Biochemist: The target is a Thoeris anti-defense 2-like domain-containing protein, with this sequence: MEISHELKGVTLEEMKEMGASFGIGMAIELMKEERIRVARRGWNGKDMFLAYQSGYPDGIPINKNTAEATGIKEGTVCKFQPYIMMKTADNTFVPWLASQTDLLAEDYYIVE

The starting design is a 77-residue minibinder: GMSNISDEELFAAFEETKKAIKEGKPHMNAAWYLLYLMLKRQSRYSKSSDKKKREIAEKLKAAIYELKDMILEVLAQ

Folding the sequences together gives this model.
Amino acid sequence: MEISHELKGVTLEEMKEMGASFGIGMAIELMKEERIRVARRGWNGKDMFLAYQSGYPDGIPINKNTAEATGIKEGTVCKFQPYIMMKTADNTFVPWLASQTDLLAEDYYIVE
Amino acid sequence: GMSNISDEELFAAFEETKKAIKEGKPHMNAAWYLLYLMLKRQSRYSKSSDKKKREIAEKLKAAIYELKDMILEVLAQ
């Protein structure tokens, strides 16, 4: 059964449309618990966002790339911790390296 | 985080936030976070088999709409 955080006219989508702005604490909660994307207004329309990558904390067989990089046999079940990834303006994904300015920012908003 | 506070503490935060808005000193980021926290709890409680939690969900629903209206009023300035 799908669980929703929706009241009529007061949903996460409505909060996005109302221009909700918030700090890092709420931003992380939204990404982790709601699996929604957030960005900073200061990134000024560069089509950038943050997202929670849940990883494989219970394990997944590693692929050829990981096996070659680590020396671990391809197909070995390995655990991958979650992390926050950033979509860059040039449509790539990297682990997010939050700056002090990012940590203290209050201009986070919901992207989707 | 704030997501683990008691029901009583959540409603107290709501009253403090309303007071701050009425006094012209709103902390808008806190108001948005409170709105989110109340939404999460309302959603969970409204589907509970526990009648007491469903009753709290109705109180949260009223508080959510009130806070949303107050936020909109601030944003309209």
């Amino acid at each position: 059964m799908e669980i929703s955080h929706e009241l009529k006219g007061v949903t996460l989508e409505e909060m996005k449309e109302m221009g909700a702005s918030f700090g890092i604490g709420m931003a992380i909660e939204l990404m982790k618990e709601e699996r929604i994307r957030v960005a900073r207004r200061g990134w000024n329309g560069k089509d950038m966002f943050l997202a929670y990558q849940s990883g494989y904390p219970d394990g997944i067989p590693i692929n050829k790339n990981t096996a070659e990089a680590t020396g671990i046999k391809e197909g070995t079940v390995c655990k991958f911790q979650p992390y926050i990834m950033m979509k860059t303006a040039d449509n790539t994904f990297v682990p997010w390296l939050a700056s002090q300015t990012d940590l203290l920012a209050e201009d986070y908003y919901i992207v989707e | 985080g704030m997501s683990n506070i008691s029901d009583e503490e959540l409603f107290a935060a709501f009253e403090e936030t309303k007071k701050a808005i009425k006094e012209g000193k709103p902390h808008m980021n806190a108001a948005w976070y409170l709105l989110y926290l109340m939404l999460k709890r309302q959603s969970r409680y409204s589907k509970s088999s526990d009648k007491k939690k469903r009753e709290i969900a109705e109180k949260l629903k009223a508080a959510i709409y009130e806070l949303k209206d107050m936020i909109l009023e601030v944003l309209a300035q």

Where do they meet?

Structural biologist: Binder helices 2 and 3 cover a largely helical patch of the target, where nonpolar L7, V10, M15, M18, M26 and L30 lie beside acidic E14, E29, E33 and E34. All structures and binding effects here are computed, and would need confirming by experiment.

Biochemist: Assess whether Y65E damages binding.

Structural biologist: It does; predicted binding suffers. On helix 3, Y65 rests against target V10 and hydrogen-bonds to the backbone of target K8. Glutamate finds no lasting partner, and binder Q42 and K61 lose touch with target L7. The starting design remains the current lead.

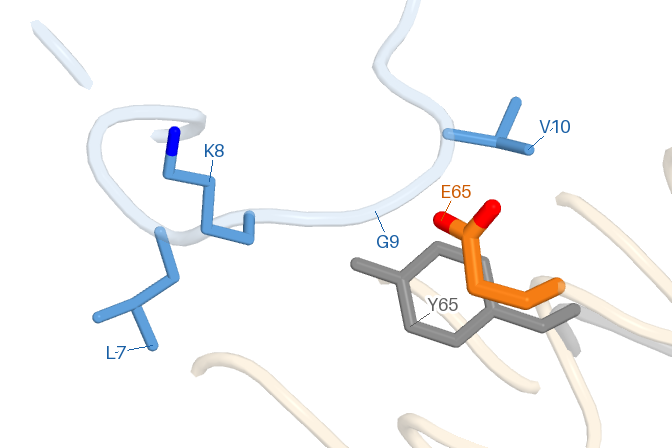
Y65E near target K8 and V10, with the old side chain gray, the new one orange and target residues blue. The close-ups each come from a single predicted structure, whose polar contacts are dashed; the text goes by what most predictions agree on, which may be fewer bonds.

Biochemist: Does Y36I reduce affinity?

Structural biologist: Yes, predicted affinity drops sharply. Y36, on helix 2, contacts target L12, M26 and L30 and hydrogen-bonds to target E34. The mutant cannot be placed reliably on the target, suggesting that nonpolar character alone is insufficient here.

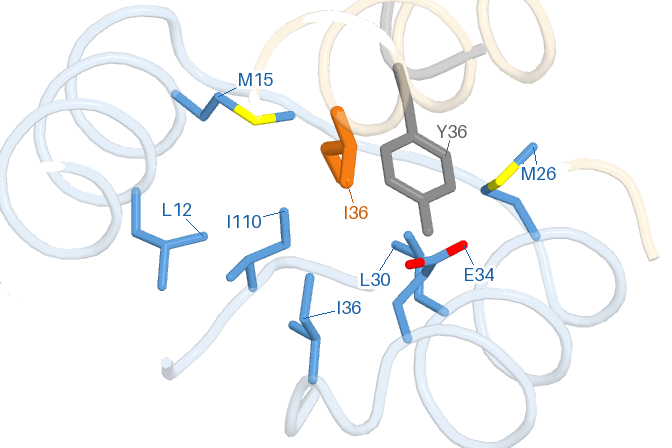
Y36I near target L12, M26, L30 and E34.

Biochemist: Does L72K undermine what the current lead does well?

Structural biologist: No, it builds on it, improving predicted binding. Leucine on helix 3 leans against target M18, whereas lysine only grazes it, so the contacts don't explain the gain. L72K is carried forward.

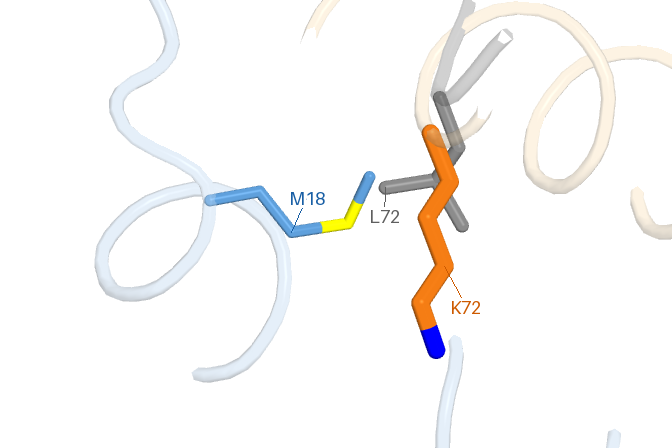
L72K beside target M18.

Biochemist: I'm curious whether Y36G leaves the target bound more firmly.

Structural biologist: No, far less firmly, by prediction, and no convincing arrangement emerges. Glycine removes the side chain that reaches target M26 and L30, probably leaving a gap, and its flexibility may also loosen helix 2.

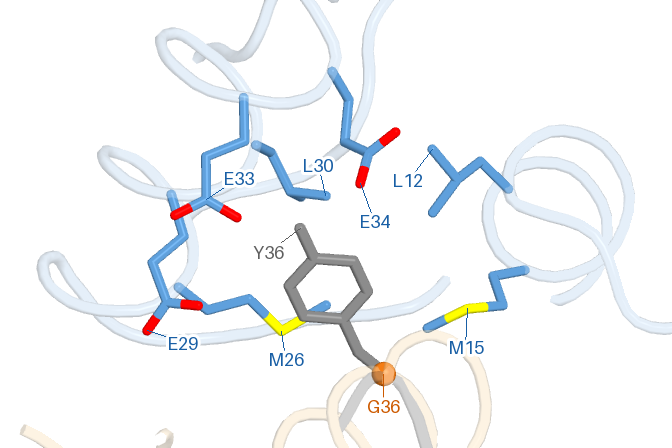
Y36G laid onto the earlier design's pose, near target M26, L30 and E34.

Biochemist: What about Y36K? Worth it?

Structural biologist: Probably not; binding is predicted to fall steeply, with no dependable placement. Lysine might seem suited to the nearby target glutamates, but its charge would replace a ring lying against nonpolar L12, M26 and L30 on the target, which is probably costly.

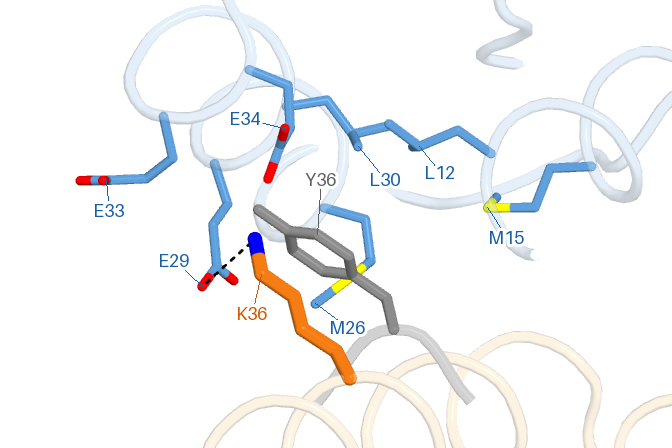
Y36K among target M26, E29, L30, E33 and E34.

Biochemist: Assess whether T17V damages binding.

Structural biologist: It doesn't; modelled binding is about the same. This position is on helix 1, and neither threonine nor the similarly sized valine keeps contact with the target. The current lead retains T17.

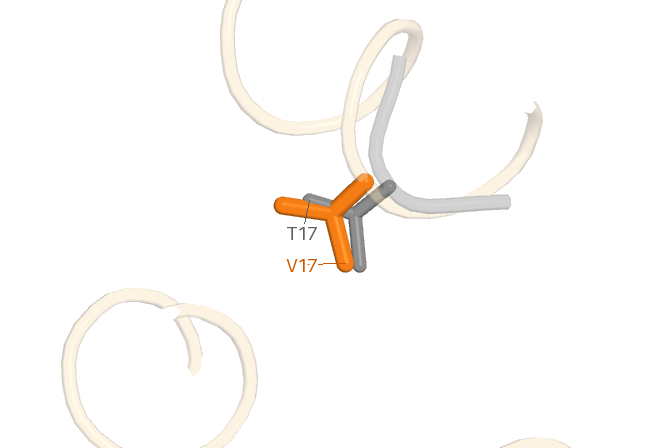
T17V, with no target residue close enough to draw.

Biochemist: Does L39F reduce affinity?

Structural biologist: Yes, computed affinity decreases. Leucine on helix 2 touches target V10, while phenylalanine meets target T11 instead. Binder K40 trades its salt bridges with target E29 and E33 for E34, and binder Y65 leaves target V10. The bulkier ring seems to disturb its neighbours' fit.

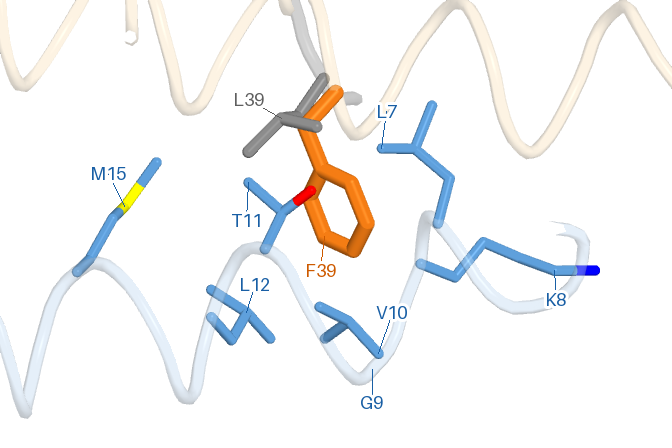
L39F near target L7, V10 and T11.

Biochemist: Does K68R undermine the current lead?

Structural biologist: No, it is predicted to keep pace. Arginine preserves the salt bridge from helix 3 to target E14 and the contact with target V10, though it loses target M18. Either positive side chain appears to serve, and K68 stays.

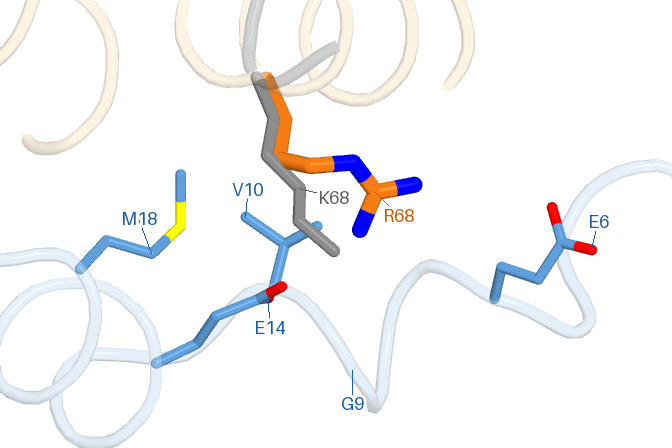
K68R near target V10, E14 and M18.

Biochemist: Would W32T hold the target more firmly?

Structural biologist: No, the modelled hold is much weaker. W32, on helix 2, lies against target M15, M18 and A20. Threonine still reaches them, but the binder shifts, and its N29 loses target F22 and its hydrogen bonds to target E106. The large ring may set the spacing that N29 needs.

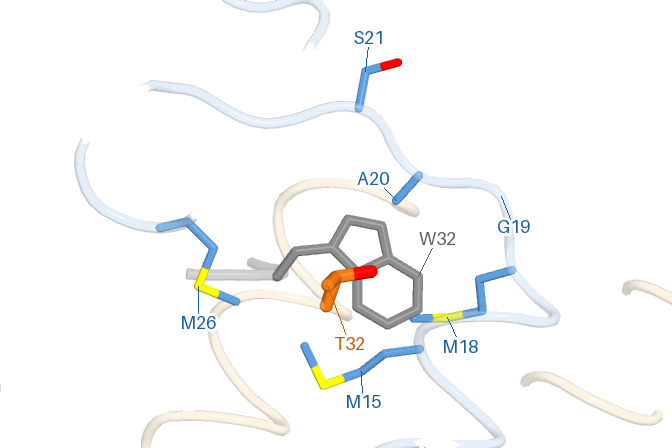
W32T near target M15, M18 and A20.

Biochemist: Is L35S worth making?

Structural biologist: Probably not; a large loss of binding is predicted, and the mutant's position is uncertain. Leucine on helix 2 covers target V10 and M15, a greasy surface that small, polar serine would presumably cover poorly.

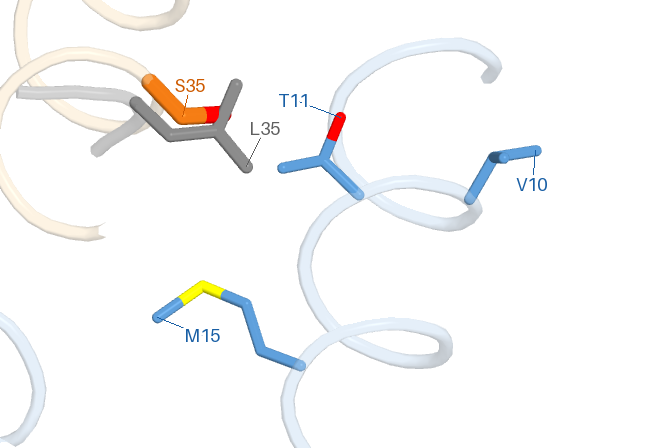
L35S near target V10, T11 and M15.

Biochemist: Assess whether W32R damages binding.

Structural biologist: It does; predicted binding suffers badly, with no well-defined complex. Arginine is long, but it probably cannot substitute for tryptophan's broad, uncharged face against target M15, M18 and A20.

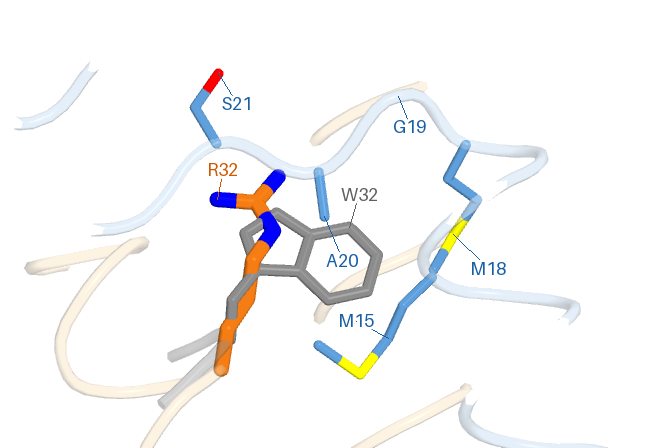
W32R near target M15, M18 and A20.

Biochemist: Does Y36L reduce affinity?

Structural biologist: No, predicted affinity increases. Leucine keeps target M26 and L30 while giving up target L12 and the hydrogen bond to E34. The binder resettles, losing contacts with target V10, and its W32, L35 and L39 reach target M26, T11 and L7 respectively.

Tyrosine's ring and hydroxyl thus appear dispensable. Leucine may succeed where isoleucine fails because it branches farther from the backbone, which changes its shape and better suits a helix. Y36L joins L72K in the current lead.

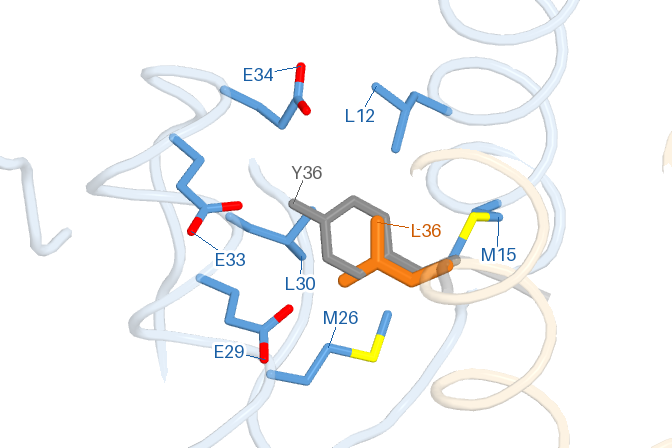
Y36L near target L12, M26, L30 and E34.

Biochemist: Does K40R undermine that design's strengths?

Structural biologist: No, it is predicted to build on them. Lysine on helix 2 forms salt bridges with target E29 and E33. Arginine keeps these, adds target E34, and lies closely against these glutamates. Its broad charged group probably spans the acidic cluster better. The current lead becomes Y36L/K40R/L72K.

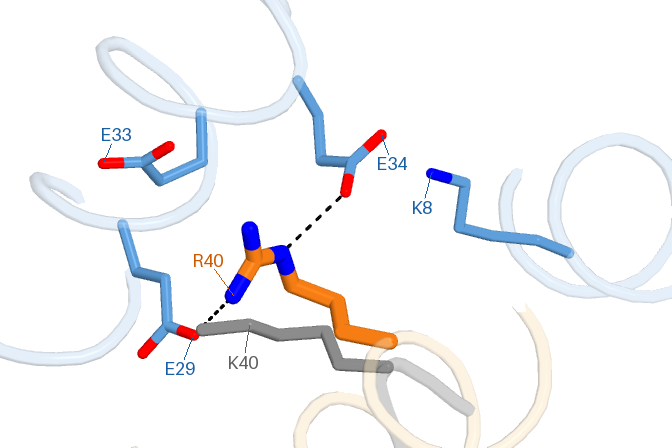
K40R near target E29, E33 and E34.

Biochemist: I wonder whether L75P leaves the target bound more firmly.

Structural biologist: No, much less firmly in the prediction. L75, near the end of helix 3, touches target M18, and proline loses that contact. Lacking a backbone amide hydrogen, proline may also distort the helix. New hydrogen bonds elsewhere, to target S4 and T11, evidently don't compensate.

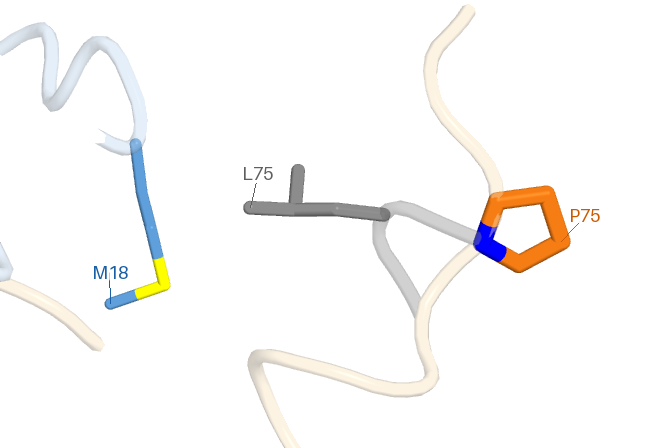
L75P beside target M18.

Biochemist: How about Y33W? Worth it?

Structural biologist: Probably not; binding is expected to fall sharply. Y33, on helix 2, sits against target G25 and M26 and hydrogen-bonds to target E29. Tryptophan touches the same residues without that bond, while binder N29 loses target F22 and the backbone of E106. Both the missing hydroxyl and the added bulk may matter.

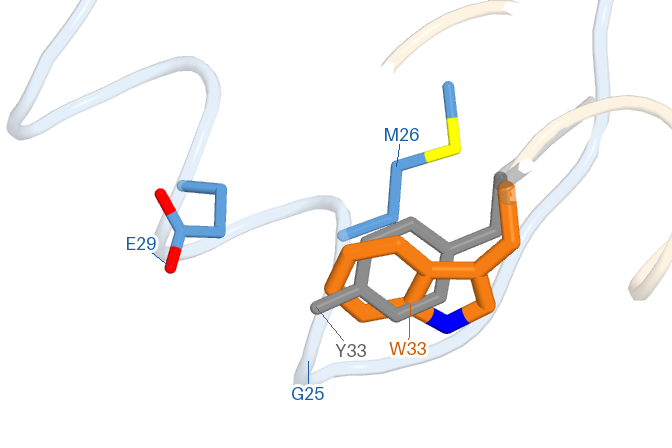
Y33W near target G25, M26 and E29.

Biochemist: Assess whether L35K damages binding.

Structural biologist: It does; computed binding suffers severely, and no trustworthy fit appears. In the current lead, L35 nestles against target T11 and M15. Lysine would bring a charge there, so this result, like serine's, suggests a need for a nonpolar side chain.

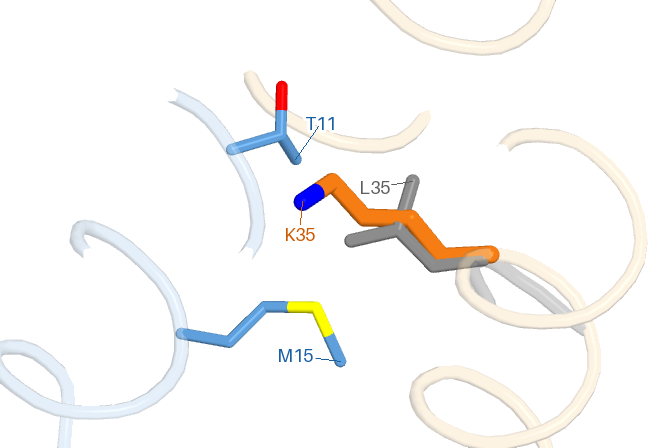
L35K laid onto the earlier design's pose, near target T11 and M15.

Biochemist: Does L36H reduce affinity?

Structural biologist: Yes, predicted affinity decreases. Histidine retains target M26 and L30 and forms a hydrogen bond to target E29, but binder N29, W32 and Y33 lose target F22, M26 and G25 respectively. The new bond seems not to repay the poorer fit along helix 2.

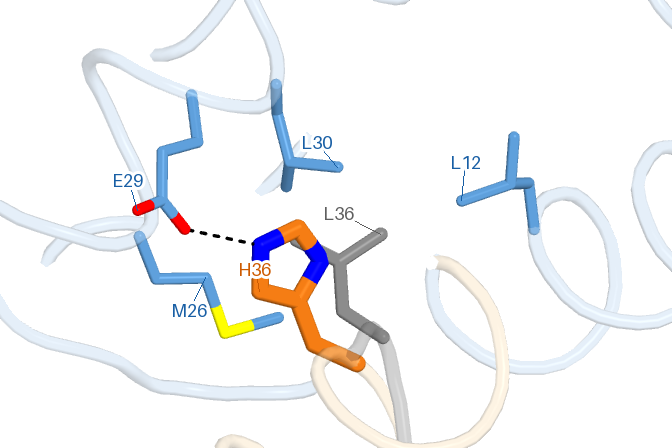
L36H near target M26, E29 and L30.

Biochemist: Does K68A undermine the current lead?

Structural biologist: Yes, predicted binding is far weaker, and the binder's placement becomes unclear. Alanine cannot make lysine's salt bridge to target E14. Since the earlier arginine replacement keeps that bridge and holds steady, a long, positive side chain is probably what counts.

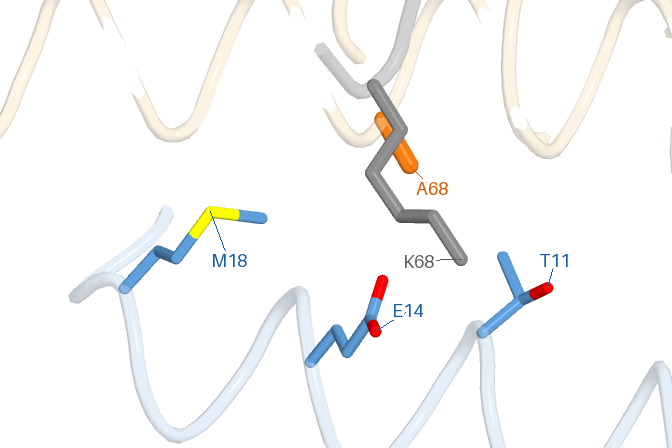
K68A near target T11, E14 and M18.

Biochemist: Which design comes out best overall?

Structural biologist: The Y36L/K40R/L72K mutant, which has a confidently modelled interface and is predicted to bind far better than the start: GMSNISDEELFAAFEETKKAIKEGKPHMNAAWYLLLLMLRRQSRYSKSSDKKKREIAEKLKAAIYELKDMIKEVLAQ

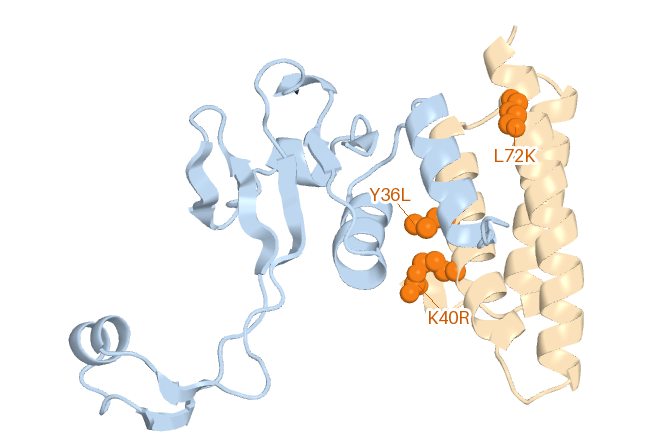
The final complex, with the target pale blue, the binder pale orange and the Y36L/K40R/L72K side chains as orange spheres.

Biochemist: So what does this target want from a binder?

Structural biologist: The predictions favor a closely fitted nonpolar face on helix 2: tryptophan at 32 against the target's methionines, and leucines at 35, 36 and 39, facing target M15, M26 and L7 respectively. Beside that face, they favor hydrogen bonds from binder N29 to target E106 and from binder Y33 to target E29. Long, positive side chains suit the acidic borders, with arginine at 40 for target E29, E33 and E34, and lysine or arginine at 68 for target E14. Lysine is also preferred to leucine at binder position 72, for unclear reasons.

On the binder, they argue against small or charged replacements at 32, 35 and 36, isoleucine or histidine at 36, bulkier side chains at 33 and 39, glutamate at 65, alanine at 68 and proline at 75. Shape appears to matter alongside chemistry, since even a similar residue can cost contacts elsewhere along the interface.